# Editing a minibinder against malonate decarboxylase acyl carrier protein

The target, malonate decarboxylase acyl carrier protein: MSTSHPTGLEILEFTFPGSRPAGAIAPVLVGVVGSGNLEVLLEAAAGSDCSVRIETSARGFGPIWEAVLRDFHERHPLAGVRVSINDMGATPAVVSLRLDQAAAEVAS

The starting binder, 93 residues long: SLSSLSERDRERVIELYEKYAEKLRRGELADYLRRFLIRVLLMAFGIPMEKIDSVTVDEIVELMRANIEREPEASLEYLDALDEADERERRKQ

In silico complex, binder last:
Amino acid sequence: MSTSHPTGLEILEFTFPGSRPAGAIAPVLVGVVGSGNLEVLLEAAAGSDCSVRIETSARGFGPIWEAVLRDFHERHPLAGVRVSINDMGATPAVVSLRLDQAAAEVAS
Amino acid sequence: SLSSLSERDRERVIELYEKYAEKLRRGELADYLRRFLIRVLLMAFGIPMEKIDSVTVDEIVELMRANIEREPEASLEYLDALDEADERERRKQ
């Protein structure tokens, strides 16, 4: 699902059913907001889903975001987490890296 | 080619290549970072992802070098991201 943001950013939301409870979890922040990069915040959430919210300066890439996030979720089917992404035009490879980096920090 | 980069960027990408070639040879790169690098290189050369668990360190280093010559701007981008993630891993120790 996507909505337009008043500042010109695109907001996208995805939800995936998780199957692997996150370990002991404090919020994890990785990456930087800047040209060609992104910031990922991963934190505990109620329930068993992995919910993802993206604010991106690169409009119209919803299907690519969904593919990258589904691939990430297949590698890390985390349950009970919320992922918040601030993106400034990162490539799919860098997006996957930051997600995997965040997942690595929450593993116990 | 490397000539398409500024002198600063050329020096940076060569520095990163040498750093990560050495870290790969010493086994000093976290597994998810090593796999990230392999995925990028396999995709860049059209090699099937099934090979991700069978590529040798020497093959990774050669693919990285070849990709830097072929696509230096793209190589600098993913190597910079790799370096940030690797430095963060090191600071946690």
């Amino acid at each position: 699902m996507s909505t337009s943001h008043p500042t010109g950013l695109e907001i996208l939301e995805f939800t995936f059913p998780g199957s692997r409870p996150a370990g002991a979890i404090a919020p994890v922040l990785v990456g930087v907001v800047g040209s060609g990069n992104l910031e990922v915040l991963l934190e505990a959430a109620a329930g068993s889903d992995c919910s993802v919210r993206i604010e991106t300066s690169a409009r119209g890439f919803g299907p690519i975001w969904e593919a990258v996030l589904r691939d990430f979720h297949e590698r890390h089917p985390l349950a009970g987490v919320r992922v918040s992404i601030n993106d400034m035009g990162a490539t799919p490879a860098v997006v996957s890296l930051r997600l995997d980096q965040a997942a690595a920090e929450v593993a116990s | 080619s490397l000539s398409s980069l500024s002198e600063r960027d050329r020096e940076r990408v060569i520095e990163l290549y040498e750093k990560y070639a050495e870290k790969l040879r010493r086994g000093e790169l976290a597994d998810y970072l090593r796999r990230f690098l392999i995925r990028v290189l396999l995709m860049a050369f059209g090699i099937p992802m099934e090979k991700i668990d069978s590529v040798t360190v020497d093959e990774i280093v050669e693919l990285m070098r070849a990709n830097i010559e072929r696509e230096p701007e793209a190589s600098l981008e993913y190597l910079d991201a790799l370096d940030e993630a690797d430095e963060r891993e090191r600071r946690k120790q």

The site centres on a target helix that presents nonpolar Ala93, Val94 and Leu97 alongside polar Arg98, Asp100, Gln101 and Glu105. The binder meets it with Tyr32, Phe36 and Arg39 from its second helix, and Ala81, Glu84, Ala85 and Arg88 from its fourth. Arg88 also reaches a neighbouring target strand at Leu29 and Val30.

Every structure and every effect on binding described here comes from computation, not experiment. Each variant is compared with its parent, the best design up to that point, and edits always refer to binder residues.

## Tyr32Phe + Glu77Ser

Tyr32Phe + Glu77Ser appears detrimental to predicted binding. In the parent, Tyr32 lies against target Asp100, Gln101 and Ala104, while binder Glu77 only grazes target Gly36 and Thr91. Phenylalanine keeps the ring but drops the hydroxyl, and serine removes a negative charge. The variant cannot be placed reliably on the target, and this pair alone does not tell us which edit is responsible.

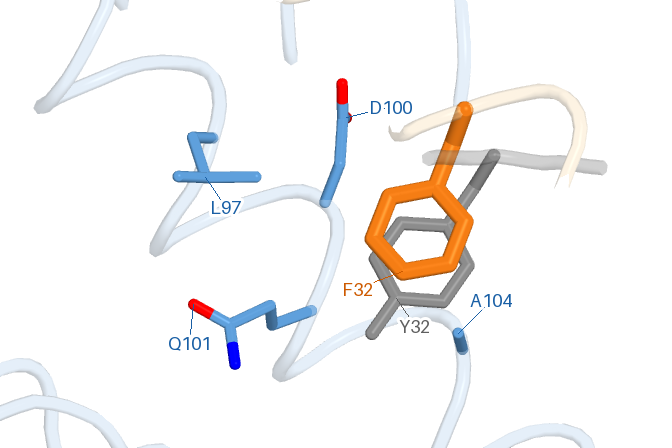
Tyr32Phe, with the old side chain in gray, the new one in orange, and target Leu97, Asp100, Gln101 and Ala104 in blue. These views use one predicted model apiece and draw its polar contacts as dashes; only those that persist from model to model count as bonds in the text.

## Glu84Leu + Arg88Lys

Against the parent, Glu84Leu + Arg88Lys is predicted to be much weaker. Binder Glu84 forms a salt bridge with target Arg98. Binder Arg88 hydrogen-bonds to the target's Leu29 backbone, rests on Val30 and pairs with Glu105. Leucine cannot make a salt bridge, and lysine keeps the charge but lacks arginine's reach and branched hydrogen-bonding group. Either loss could explain why no convincing complex emerges.

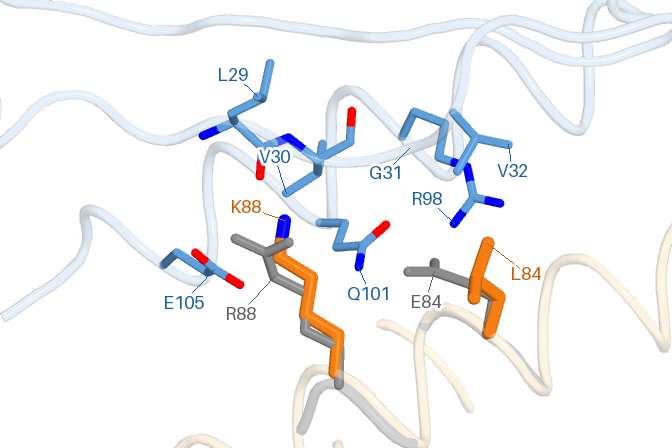
Glu84Leu + Arg88Lys laid onto the parent's pose, near target Leu29, Val30, Arg98 and Glu105.

## Tyr32Val + Arg88Val

The modelled grip of the Tyr32Val + Arg88Val variant loosens sharply, and its position becomes uncertain. Valine is probably too short to cover the target helix as tyrosine does, and it has nothing to replace arginine's polar links to target Leu29 and Glu105. Its beta-branched shape also tends to suit helices poorly.

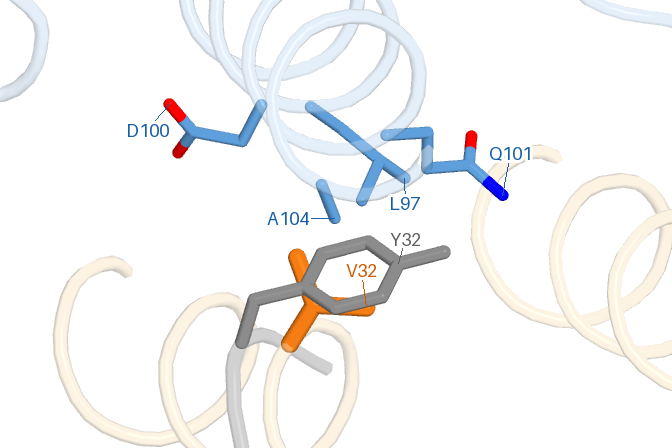
Tyr32Val beside target Leu97, Asp100, Gln101 and Ala104.

## Ala81Trp

One would expect the Ala81Trp variant to bind far more weakly than the parent. The methyl group of binder Ala81 sits directly against target Val94, and with tryptophan there the binder has no dependable placement. This is a lone edit, so the cost belongs to it. The likely reason is that an indole cannot fit where the helices approach so closely.

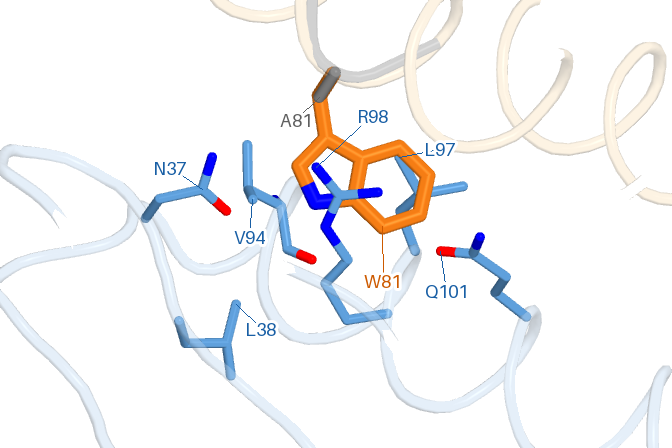
Ala81Trp superposed on the parent's pose, among target Asn37, Leu38, Val94, Leu97 and Arg98.

## Arg39Ala + Ala85Glu

What Arg39Ala + Ala85Glu does, basically, is greatly reduce predicted binding. Removing binder Arg39 relieves a close approach to the like-charged target Arg75, but sacrifices a salt bridge to target Asp100. Meanwhile binder Ala85, tucked against target Gln101, becomes long and charged. With no trustworthy geometry for the variant, lost pairing and crowding both remain plausible.

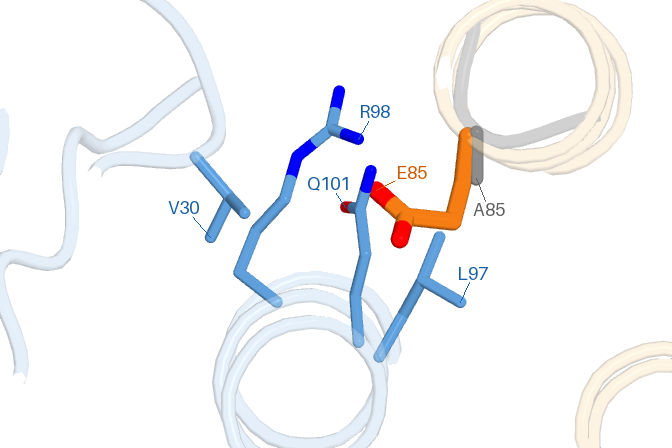
Ala85Glu laid onto the parent's pose, with target Val30, Leu97, Arg98 and Gln101.

## Leu33His + Arg88Tyr

Leu33His + Arg88Tyr looks highly detrimental to computed binding. Binder Leu33 only brushes target Leu97, though a polar histidine could disturb the binder's own packing. Tyrosine at 88 gives up the charge that pairs with target Glu105. The arrangement of the complex is too uncertain to say what either new ring touches.

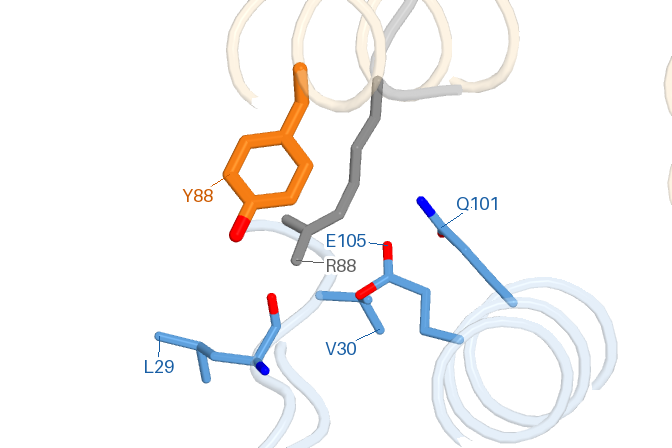
Arg88Tyr superposed on the parent's pose, beside target Leu29, Val30, Gln101 and Glu105.

## Glu84Phe

Set against the parent, Glu84Phe comes out far weaker in predicted binding, with no well-defined docking. Here the change at 84 stands alone. A phenyl ring replaces the carboxylate that pairs with target Arg98, which suggests that this spot needs a charge partner, although the added bulk may also hurt.

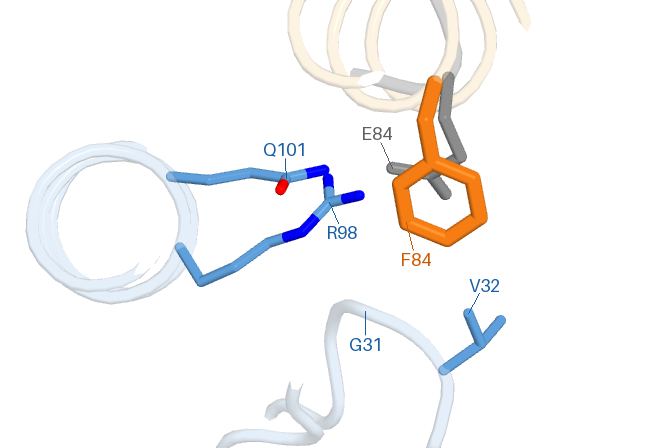
Glu84Phe laid onto the parent's pose, near target Gly31, Val32, Arg98 and Gln101.

## Glu77Ser

The predicted grip of the Glu77Ser variant tightens greatly, and it becomes the new parent. Glutamate skims target Gly36 and Thr91, and serine skims target Thr91 and Val94, so the contacts do not explain the gain. Perhaps a small neutral residue avoids the cost of partly burying an unpaired charge.

The earlier Tyr32Phe + Glu77Ser variant differs from this one only by the tyrosine hydroxyl, so its setback now points to Tyr32Phe.

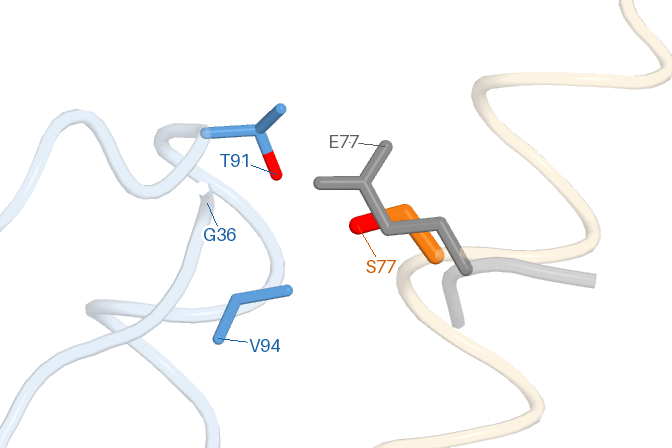
Glu77Ser beside target Gly36, Thr91 and Val94.

## Tyr32Glu + Lys92Ile

Tyr32Glu + Lys92Ile would be expected to bind much more weakly than the new parent. Glutamate removes the ring lying across the target helix and could bring a negative charge close to target Asp100. Isoleucine forfeits the salt bridge between binder Lys92 and target Glu105. Both are reasonable suspects, but there is no reliable model of the complex to check them against.

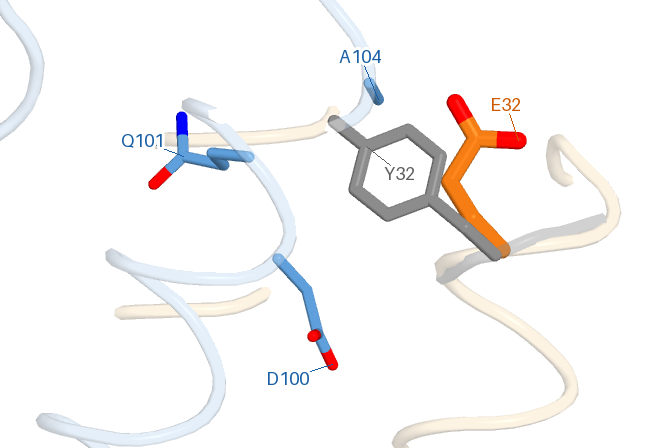
Tyr32Glu superposed on the parent's pose, with target Asp100, Gln101 and Ala104.

## Leu82Glu + Arg88Ala

In essence, Leu82Glu + Arg88Ala cuts predicted binding severely and leaves the docking unresolved. Binder Leu82 lightly touches target Leu97, a greasy neighbour that probably suits a carboxylate badly. Alanine at 88 has neither the length nor the charge to link the target's strand with its Glu105.

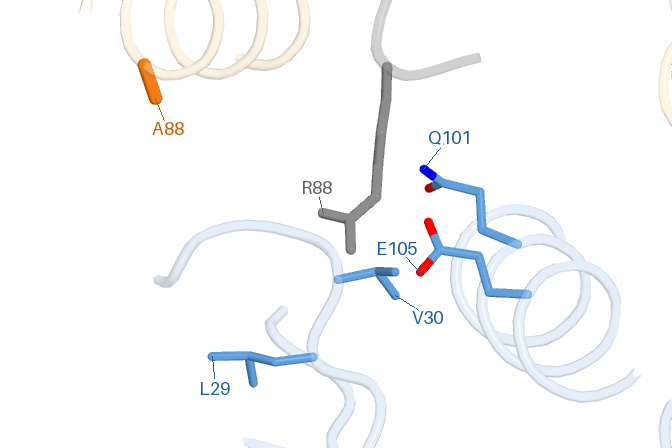
Arg88Ala laid onto the parent's pose, near target Leu29, Val30, Gln101 and Glu105.

## Tyr32Met + Glu84Thr

Tyr32Met + Glu84Thr appears very damaging to modelled binding. In this parent, Glu84 hydrogen-bonds to target Gln101 as well as pairing with target Arg98, and a short, neutral threonine is unlikely to do both jobs. Methionine offers a flexible chain where tyrosine presents a flat face. The variant's own contacts cannot be read with confidence.

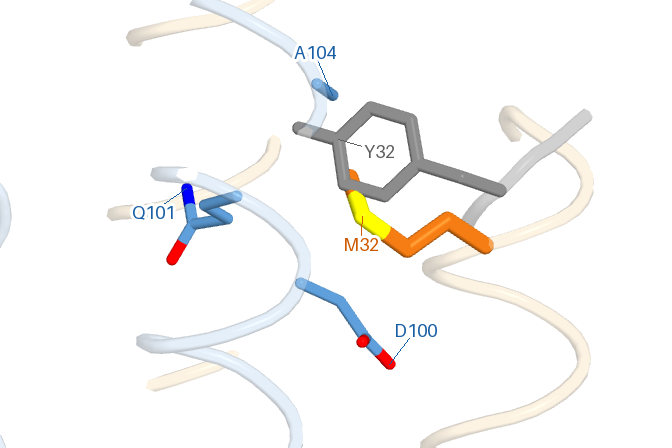
Tyr32Met beside target Asp100, Gln101 and Ala104.

## Leu33Ser + Arg39Met

Relative to the parent, Leu33Ser + Arg39Met is computed to be much weaker, with no settled orientation on the target. Binder Arg39 lies along target Arg75 while pairing with target Asp100. Methionine might preserve the packing, but not the salt bridge. Serine at 33 also strips away nonpolar surface near target Leu97, so the loss cannot be assigned to position 39 alone.

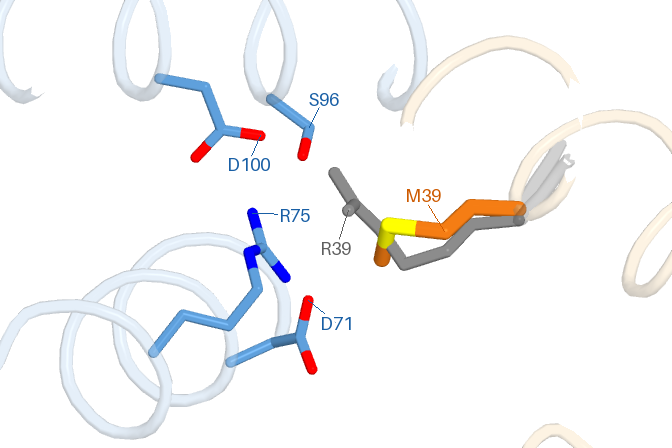
Arg39Met superposed on the parent's pose, among target Asp71, Arg75, Ser96 and Asp100.

## Ala85Val + Arg88Tyr

The computed grip of the Ala85Val + Arg88Tyr variant loosens. Valine keeps alanine's contact with target Gln101 and adds target Leu97. Tyrosine hydrogen-bonds to target Glu105, but arginine's salt bridge and its contacts with target Leu29 and Val30 are gone. Binder Glu89 also ends up near the like-charged target Glu105. The extra packing apparently fails to make up for these changes.

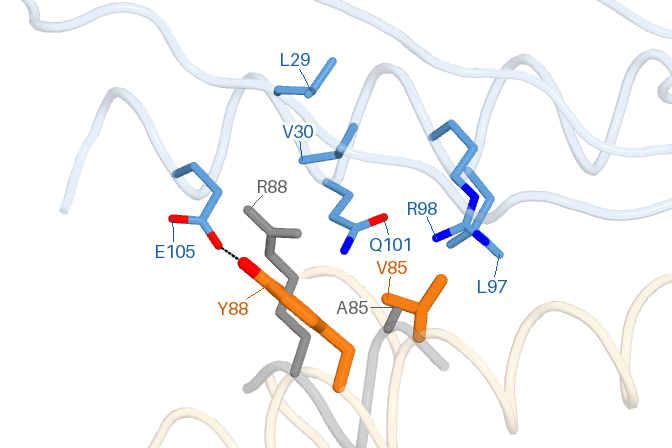
Ala85Val + Arg88Tyr with target Leu29, Val30, Leu97, Gln101 and Glu105.

## Ala81Glu + Glu84Asn

One would expect far weaker binding from Ala81Glu + Glu84Asn than from the parent. Binder Ala81 nestles against target Val94, and its backbone accepts a hydrogen bond from target Arg98. Glutamate may crowd that spot, as tryptophan presumably does, while asparagine at 84 removes the existing charge partner of target Arg98. Moving the acid one helical turn yields no credible complex.

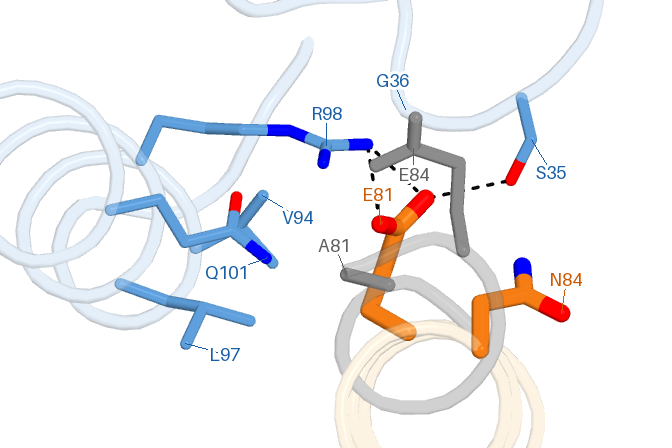
Ala81Glu + Glu84Asn near target Gly36, Val94, Leu97, Arg98 and Gln101.

## Tyr32Trp + Glu50Ser

What Tyr32Trp + Glu50Ser does is boost predicted binding, and both edits join Glu77Ser in the parent. Tryptophan retains tyrosine's contacts with target Asp100, Gln101 and Ala104 and extends to Leu97. Elsewhere, binder Phe36 picks up target Ser96, and binder Tyr78 settles against target Ala93.

Binder position 50 lies in a loop with no persistent target contact before or after, so tryptophan is the likelier contributor, though it is not tested alone. Like tyrosine, it combines an aromatic face with a hydrogen-bond donor. Phenylalanine, valine, glutamate and methionine all lack that combination, which may suit this partly polar surface.

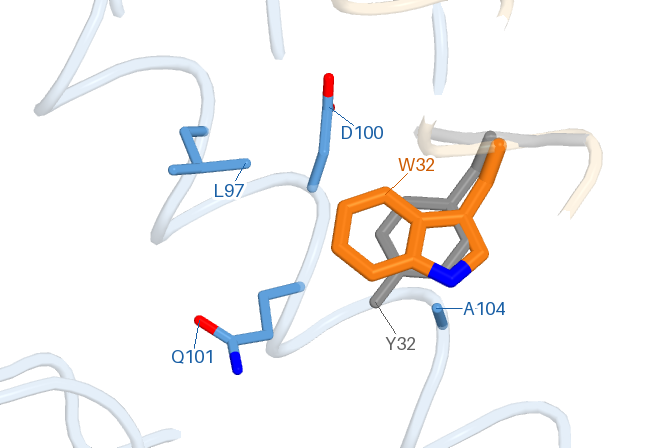
Tyr32Trp beside target Leu97, Asp100, Gln101 and Ala104.

## Phe36Asn + Lys92Arg

Phe36Asn + Lys92Arg appears beneficial to predicted binding, and both edits are kept. Binder Phe36 covers target Ala93, Ser96 and Leu97. Asparagine gives up Ala93 but stays against Leu97, and it hydrogen-bonds to the target's Ser96 backbone and to Asp100.

At 92, arginine still leans on target Glu105 but exchanges lysine's salt bridge for a hydrogen bond to target Ser108. Binder Tyr78 and Leu82 also close in on target Leu97. The new hydrogen bonds and snugger packing could explain the gain, but neither edit can be credited separately.

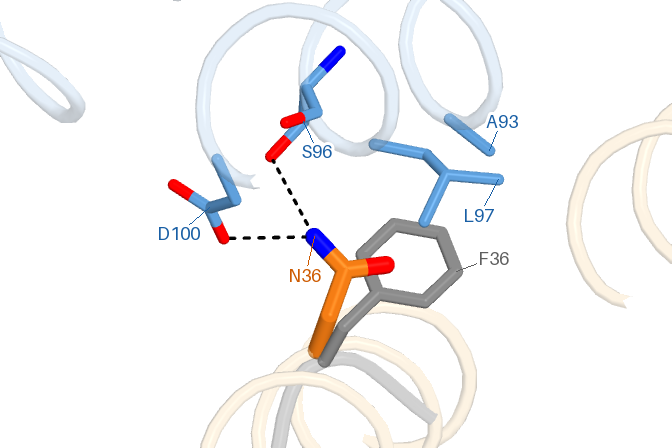
Phe36Asn with target Ala93, Ser96, Leu97 and Asp100.

## The resulting design

The best design carries Tyr32Trp + Phe36Asn + Glu50Ser + Glu77Ser + Lys92Arg. It is predicted to bind far better than the starting binder, and its interface is modelled with confidence.

Its sequence: SLSSLSERDRERVIELYEKYAEKLRRGELADWLRRNLIRVLLMAFGIPMSKIDSVTVDEIVELMRANIEREPEASLSYLDALDEADERERRRQ

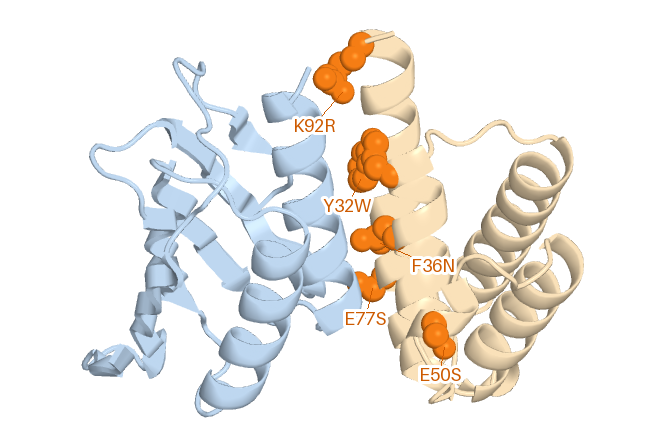
The whole final complex, with the target in pale blue, the binder in pale orange, and side chains that differ from the start as orange spheres.

## What this target wants from a binder

The predictions favor nonpolar packing on target Ala93 and Leu97, surrounded by matched polar groups. Binder Val40, Tyr78 and Leu82 supply much of that packing. Beside them, binder position 32 does best with a large aromatic bearing a polar group, and the favored design pairs a hydrogen-bonding asparagine at 36 with arginine at 92.

They also favor keeping the charge pairs: binder Glu84 with target Arg98, binder Arg39 with target Asp100, and binder Arg88 with target Glu105, where the arginine also holds the adjacent strand. The case is most direct for Glu84, since Arg39 and Arg88 are only ever replaced alongside other edits.

Small side chains are preferred along the binder's fourth helix: serine rather than glutamate at 77, alanine at 81 and, less certainly, alanine at 85. The changes to avoid, on these predictions, are adding bulk or negative charge at those positions, giving up the polar aromatic at 32, and replacing the salt-bridging residues at 39, 84 and 88.